# Fitting a minibinder to a transcobalamin-like domain

A tyrosine stands on one of the target's strands, offering a flat ring to pack against and a hydroxyl for hydrogen bonding. The target is a transcobalamin-like C-terminal domain-containing protein from Loigolactobacillus, and its partner here is a 65-residue, three-helix minibinder.

Target sequence: MQKLVKITTIFTLSVGLLGASAQPVAAAKAKTVKAQITLTVDHKKVSTKKVTTTSKQTLMKVMKQHYQIKEDNGMITAINGHKQNTKAQKYWLYKINGKDATKGAAATYLKNNDKVSFTLNASK

Starting binder: GDAAEFVSRMRSALERLRKYIDSPRLSPEDRAFAREVFKDLSDEGLKGFSYSALVRLEAIVERVQ

Predicted structure:
């Protein structure tokens, strides 16, 4: 956080000096992103959707636009009424392109042709 | 709530894993994953990780204890 505060201050001063040209960053268009989202509940695929979004929208926002999402402080706890159960060690986990995602959906942005897989299974 | 439980488990797993980060019992793949998480921790905080990360970290800790 402290590093971001310093970087933010530097950018703020630079933007202030280039007020007429601050638009180049804001004028950079969000790129169109096409991705596929698959939901699997208890080893059964229950949804596959092709979605169109932009490079500037988080995966969480995309999920909220296409599914009924419940969250707890940025963490998905239910999708389309399928609730996780932490006592039974049953979680909504997700992968992007076959690899476990380390960051939460609210900190994740999609790239064109990403395949996102959300799975609700008991982990043990 | 679920988020509070997640944060508690992430903290516990990371604290335990820090003790083993240089241990020969930790496979190269598991060490690389753990180092990636520690690298991202300063920017993301504990809530910025996925349940996929938590489950994998806890499995690593179980293997090396």
């Amino acid at each position: 956080m402290q590093k971001l505060v310093k970087i933010t201050t530097i950018f703020t001063l630079s933007v202030g000096l280039l007020g007429a040209s601050a638009q180049p960053v804001a004028a950079a268009k969000a790129k169109t992103v096409k991705a596929q989202i698959t939901l699997t509940v208890d080893h059964k695929k229950v949804s596959t959707k092709k979605v169109t979004t932009t490079s500037k929208q988080t995966l969480m926002k995309v999920m909220k636009q296409h599914y009924q999402i419940k969250e707890d402080n940025g963490m998905i706890t239910a999708i389309n009424g399928h609730k996780q159960n932490t006592k039974a060690q049953k979680y909504w986990l997700y992968k992007i392109n076959g690899k476990d995602a380390t960051k939460g959906a609210a900190a994740t942005y999609l790239k064109n042709n990403d395949k996102v897989s959300f799975t609700l299974n008991a982990s043990k | 709530g679920d988020a509070a439980e997640f944060v508690s488990r992430m903290r516990s797993a990371l604290e335990r894993l820090r003790k083993y980060i240089d241990s020969p019992r930790l496979s190269p793949e598991d060490r690389a994953f753990a180092r990636e998480v520690f690298k991202d921790l300063s920017d993301e905080g504990l809530k910025g990780f996925s349940y996929s990360a938590l489950v994998r970290l806890e499995a690593i800790v179980e293997r090396v204890q």

That tyrosine is Y91. The site also includes M75 and L93 on strands, and a loop running from D100 to G104. Every structure and binding effect described here is computed, with nothing measured. Each candidate is built on the baseline, the best design so far, and compared with it.

## The edges of the interface

Replacing E with M at position 62 leaves the predicted association unchanged. The binder's E62, on helix 3, forms a salt bridge with the target's K124, while methionine finds no steady partner. That charge pair seems dispensable, and the baseline stays.

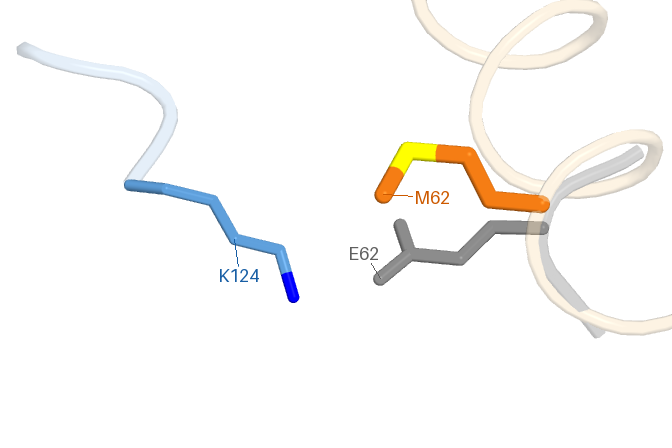
E to M at position 62 beside K124, with the old side chain gray, the new one orange and target residues blue. In every panel, a dashed line is a polar contact in that particular model; a bond that most other predictions lack is treated as absent in the text.

The computed verdict on S to A at position 42 is inconsequential. Neither side chain holds a contact with the target from this spot on helix 2, so the serine stays.

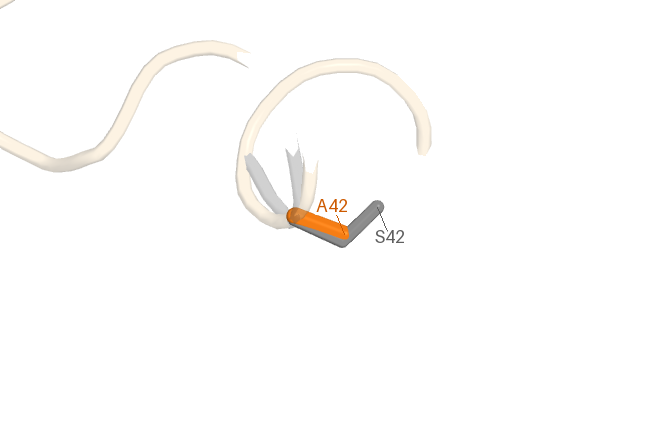
S to A at position 42, with the old binder laid onto the new pose and no target residue close enough to draw.

G to A at position 1 has no appreciable effect on modelled binding. The terminal glycine only grazes the target's D72, and alanine makes no lasting contact. The baseline keeps its glycine.

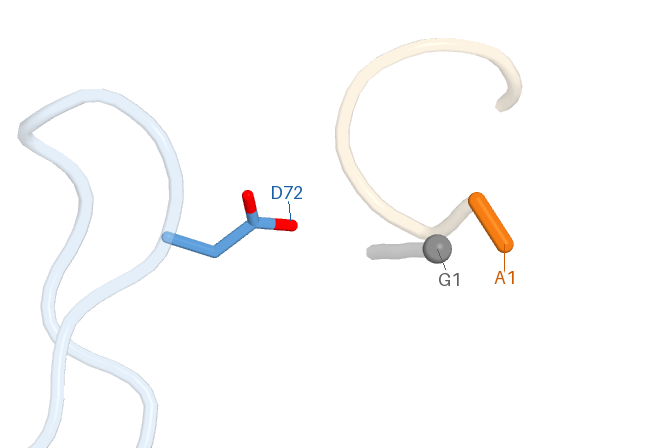
G to A at position 1, near the target's D72.

One candidate combines D to K at position 2, E to N at position 5 and F to K at position 49, and is predicted to be far worse. It yields no reliable pose and is dropped. In the baseline, D2 and E5 on helix 1 brush the target around T86, while the binder's loop residue F49 lightly touches M75 and T102 to G104. Reversing a charge or losing an aromatic ring could each be disruptive, but their effects cannot be separated here.

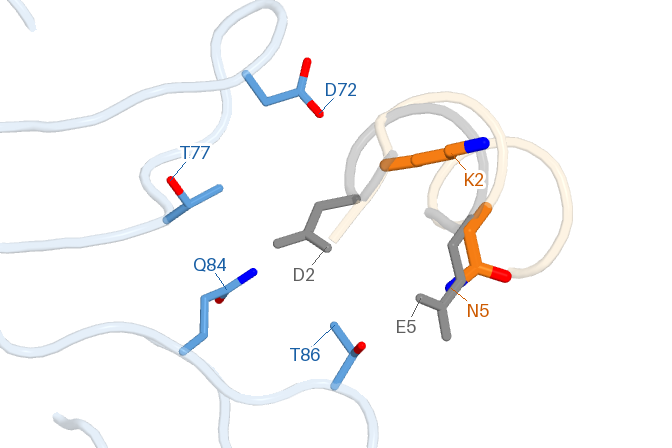
D to K at position 2 and E to N at position 5, with the target's D72, T77, Q84 and T86.

## The strand surface and helix 1

Y to M at position 51 should make binding tighter. The tyrosine, on helix 3, packs against the target's M75, Q84 and Y91 and hydrogen-bonds to Q84. Methionine gives up that bond and settles against Y91 and L93. A flexible, nonpolar chain may fit this hydrophobic patch better than a rigid ring. This candidate becomes the baseline.

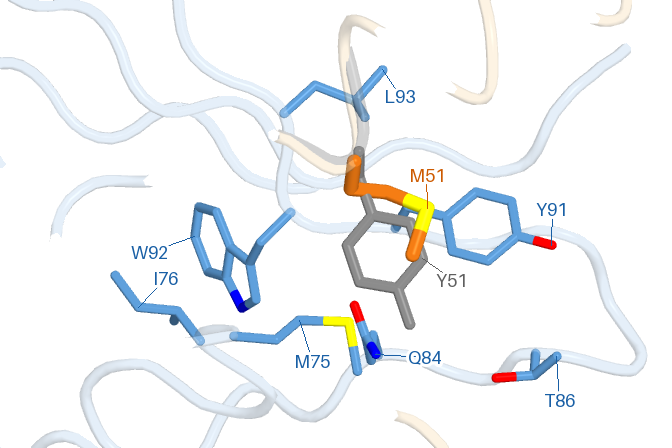
Y to M at position 51, among target residues including M75, Q84, Y91 and L93.

D to E at position 2 does not alter the predicted association. Aspartate hydrogen-bonds through its backbone to the target's D72. The longer glutamate bonds to Q84 and rests on T86, but also puts its negative charge near D72. Gains and costs may cancel, and D2 stays.

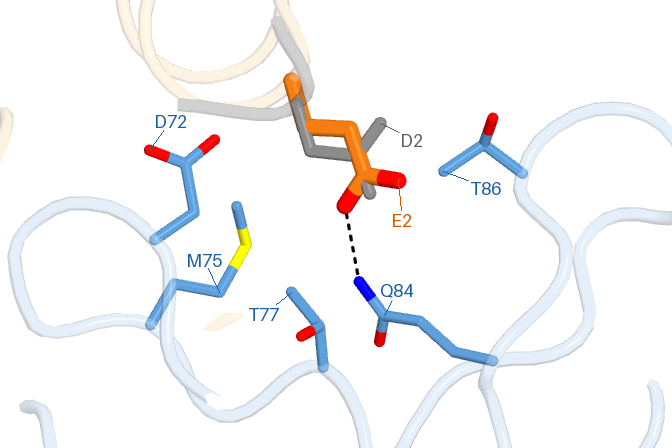
D to E at position 2, with the target's D72, M75, T77, Q84 and T86.

M to S at position 51 is computed to be detrimental. Serine still touches the target's Y91 but no longer reaches L93, and the binder's D2 picks up a contact with T77. A small polar group probably covers too little of the patch, so methionine remains.

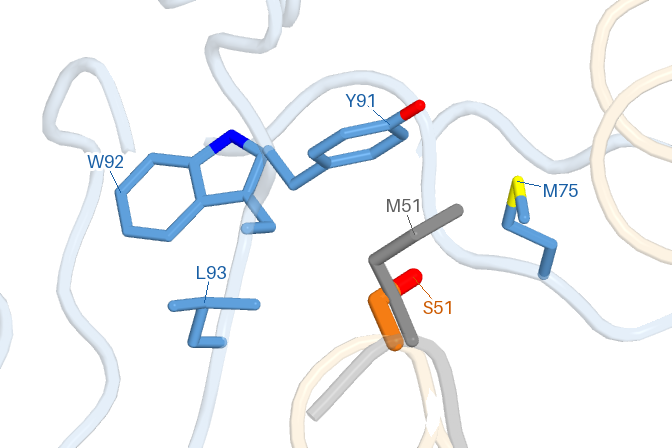
M to S at position 51, facing the target's M75, Y91, W92 and L93.

E to S at position 5 has no real effect on predicted binding. Glutamate only skims the target's T86 and serine has no steady contact, so little seems to be at stake. E5 stays.

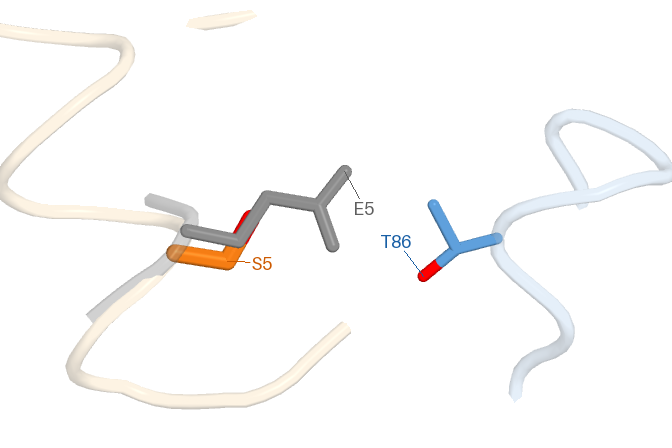
E to S at position 5, near the target's T86.

M to V at position 51 comes out about equivalent in the model. Valine keeps the packing on Y91 and L93, though the pose shifts. The binder's F6, V37 and E44 gain contacts with Y91, T102 and A107 respectively, while the E44 salt bridge to K103 and the backbone pairing of S50 with T102 disappear. A smaller nonpolar residue can apparently be accommodated, but the baseline keeps methionine.

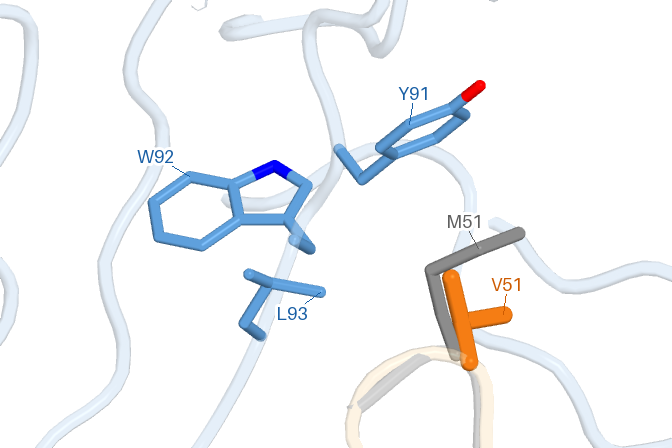
M to V at position 51 beside the target's Y91, W92 and L93, with the old binder laid onto the new pose.

Together, E to V at position 5, R to H at position 9 and S to A at position 52 should make binding weaker. Neither V5 nor H9 holds a target contact, so the hydrogen bond from the binder's R9 to Y91 is gone. On helix 3, S52 packs on L93 and bonds to the backbone of Y94, whereas alanine has no hydroxyl and makes only glancing contact. Either lost bond could matter, as could the lapse of V55 packing on Y91. The set is dropped.

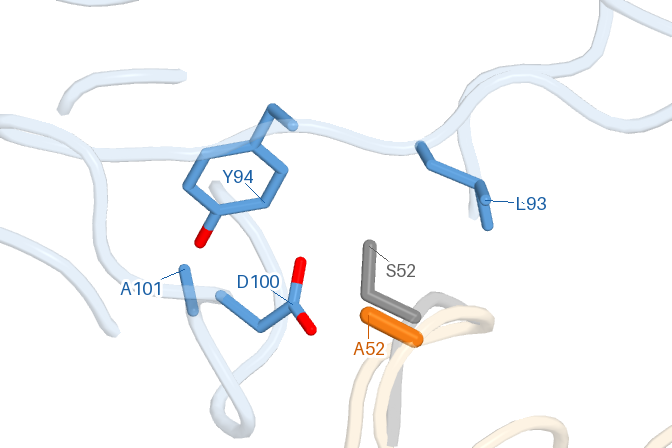
S to A at position 52, with the target's L93, Y94, D100 and A101.

## Around T102 and Y91

A to R at position 53 greatly weakens the predicted association. The alanine on helix 3 sits against the target's T102, and with arginine no dependable pose emerges. A long, charged side chain probably has no room there. Alanine stays.

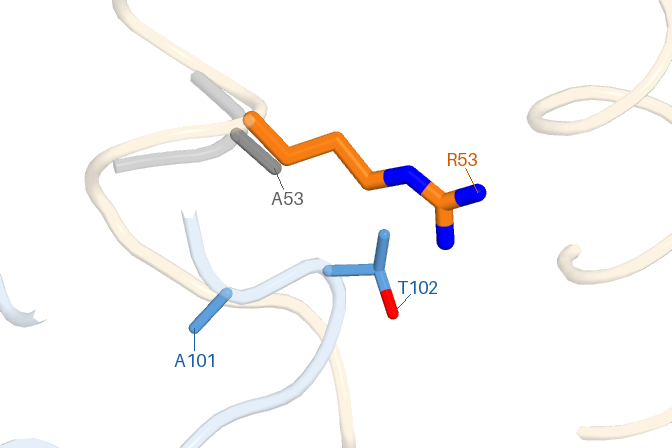
A to R at position 53, next to the target's A101 and T102.

E to F at position 36 is inconsequential in the model. Glutamate on helix 2 packs on the target's T102, and phenylalanine extends to K103 as well. The binder's F49 also gains T102, but F33 loses it and E44 lets go of K103. This looks like an even trade, and the baseline is unchanged.

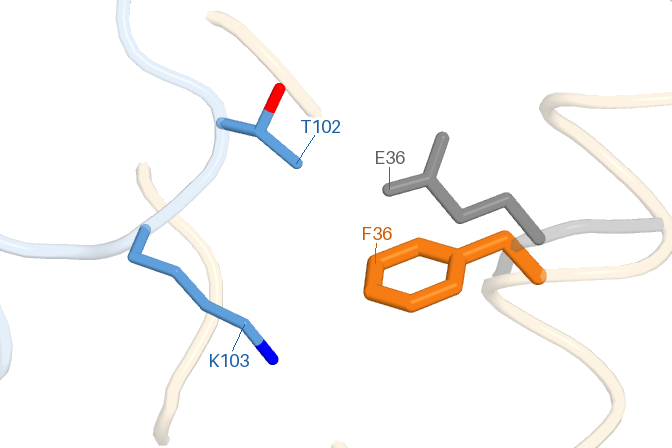
E to F at position 36 beside the target's T102 and K103, with the old binder laid onto the new pose.

M to I at position 51 impairs predicted binding and is not kept. Isoleucine retains the target's Y91 and L93 and adds M75, yet the binder's S52 loses its bond to Y94 and A3 leaves N73. Branching alone cannot be the reason, since valine is tolerated. Branching plus extra bulk may nudge the neighbors out of place.

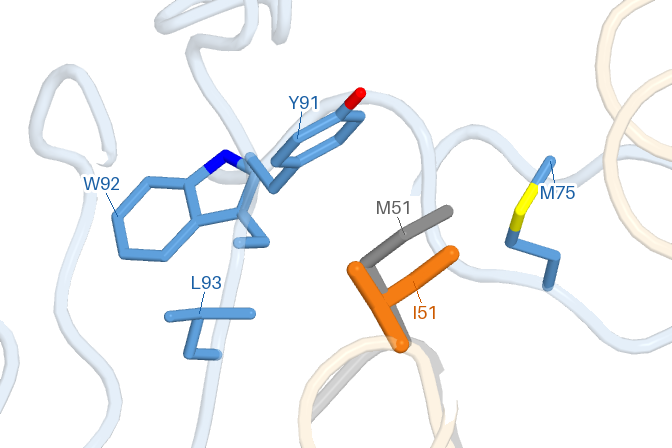
M to I at position 51, facing the target's M75, Y91, W92 and L93.

A to N at position 53 is computed to be far worse, again with no reliable pose. Asparagine is much shorter than arginine, so even a modest polar group seems to fit badly where alanine meets the target's T102. The baseline holds.

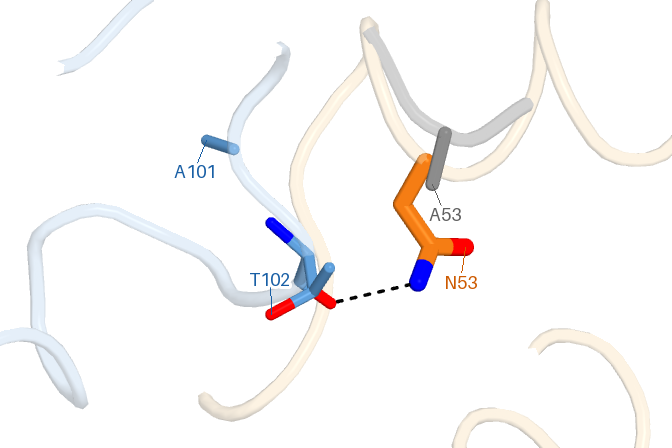
A to N at position 53, next to the target's A101 and T102.

R to H at position 9, on its own, should make binding weaker. Histidine is presumably too short to replace arginine's hydrogen bond to the target's Y91. The binder's M51 gains M75, but E44 loses K103 and S50 loses a bond to the T102 backbone. This replacement could explain some or all of the setback in the earlier candidate containing it, and R9 stays.

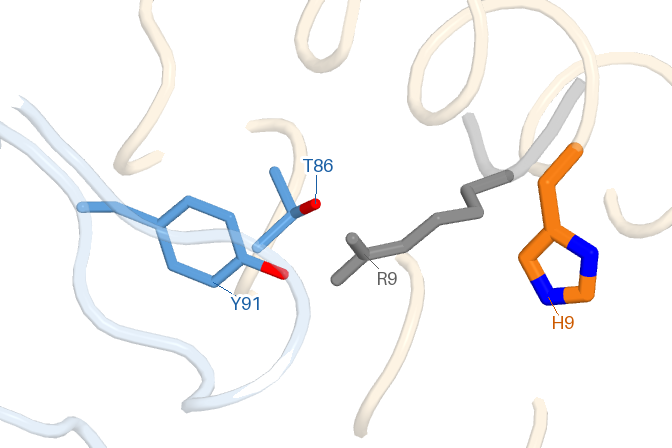
R to H at position 9, with the target's T86 and Y91.

Combining E to V at position 44, G to R at position 48 and A to Y at position 53 weakens the predicted association. V44, on helix 2, still packs on the target's K103 but cannot form a salt bridge. R48, in the binder's loop, keeps the backbone bond to G104 and adds packing on A107. Y53 lies against A101 and T102, so a large residue can find a pose here. That pose is shifted, however, and loses the bonds from S50 and S52 to the backbones of T102 and Y94. Crowding at 53 is a plausible but unisolated cause, and none of the replacements is kept.

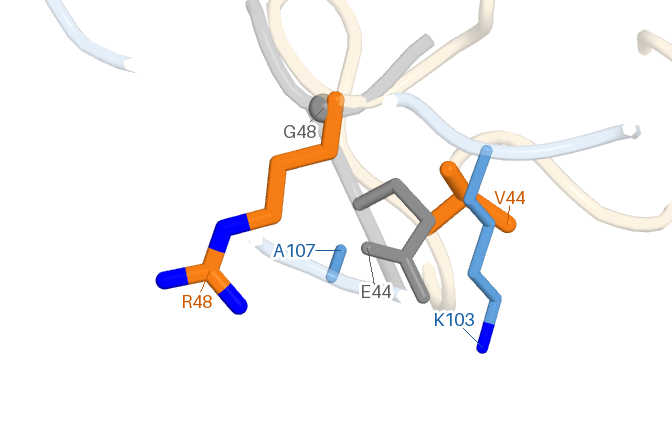
G to R at position 48 and E to V at position 44, with the target's K103 and A107.

## The start of helix 1 and the turn into helix 3

The computed verdict on A to M at position 3 is strongly beneficial. Alanine touches the target's N73 and bonds through its backbone to D72, while methionine packs on both N73 and M75. The binder's F6 gains T86 and Y91, and F33 gains D100. The longer nonpolar chain probably anchors helix 1 better, enough to outweigh losing the backbone bonds to D72 and the R9 bond to Y91. This is the new baseline.

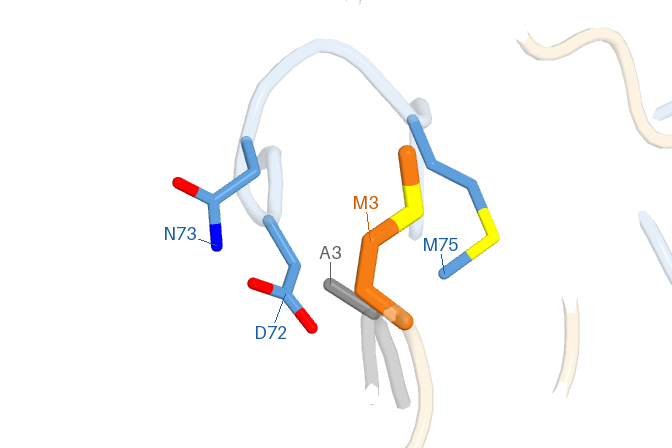
A to M at position 3, with the target's D72, N73 and M75.

Introduced together, G to S at position 1, F to L at position 49 and S to T at position 52 improve predicted binding. S1 just grazes the target's D72. L49 only brushes T102 to G104, without the backbone bond F49 makes to G104. T52 keeps serine's contact with L93 and its bond to Y94, and adds packing on D100. The binder's D2 and M3 regain backbone bonds to D72 and D2 bonds to Q84, while the recent gains of F6 and F33 lapse. Threonine's extra methyl may help, but the credit belongs to the set, which is carried forward.

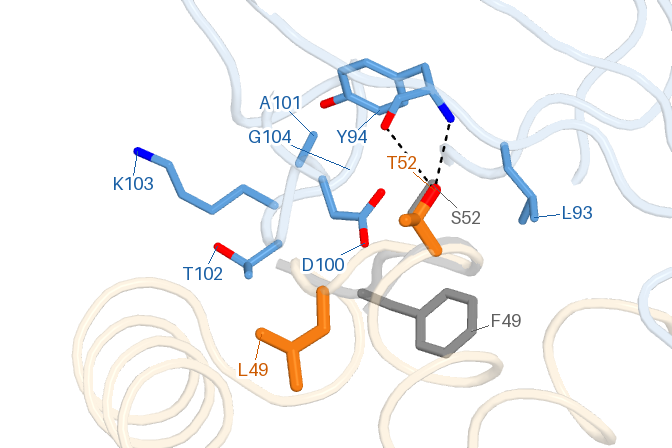
S to T at position 52 and F to L at position 49, with the target's L93, Y94 and D100 to G104.

## What this target wants

That candidate is the best overall. It carries S1, M3, L49, M51 and T52, has a confidently modelled interface, and is predicted to bind far better than the starting design.

Final binder: SDMAEFVSRMRSALERLRKYIDSPRLSPEDRAFAREVFKDLSDEGLKGLSMTALVRLEAIVERVQ

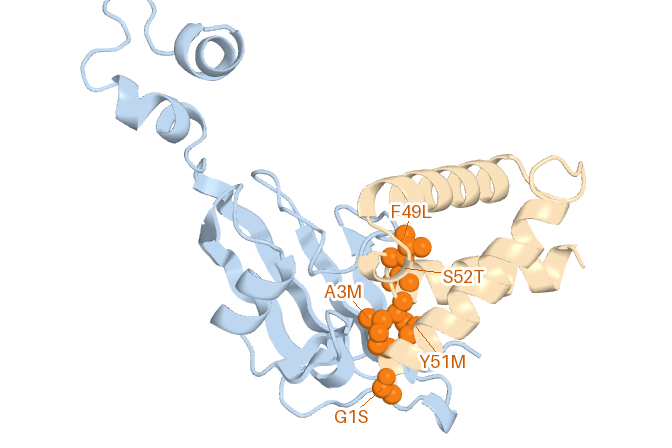
The whole final complex, with the target pale blue, the binder pale orange and side chains that differ from the start as orange spheres.

The predictions favor flexible, nonpolar side chains over the target's M75, Y91 and L93. Methionine at binder position 3 gives the largest gain, and methionine also suits position 51. Valine is an even swap at 51, while tyrosine, serine and isoleucine do less well.

Along the target's loop, they favor a close approach. Alanine at 53 sits against T102, with G48 and S50 bonding to the target's backbone. A small hydroxyl-bearing residue at 52 reaches the backbone of Y94. Arginine is preferred to histidine at 9, and it bonds to Y91 again in the final model.

The clearest things to avoid are arginine or asparagine at 53 and the combination of K2, N5 and K49. The single replacements tried at 1, 2, 5, 36, 42 and 62 barely move the predictions, and the salt bridges to K103 and K124 appear expendable.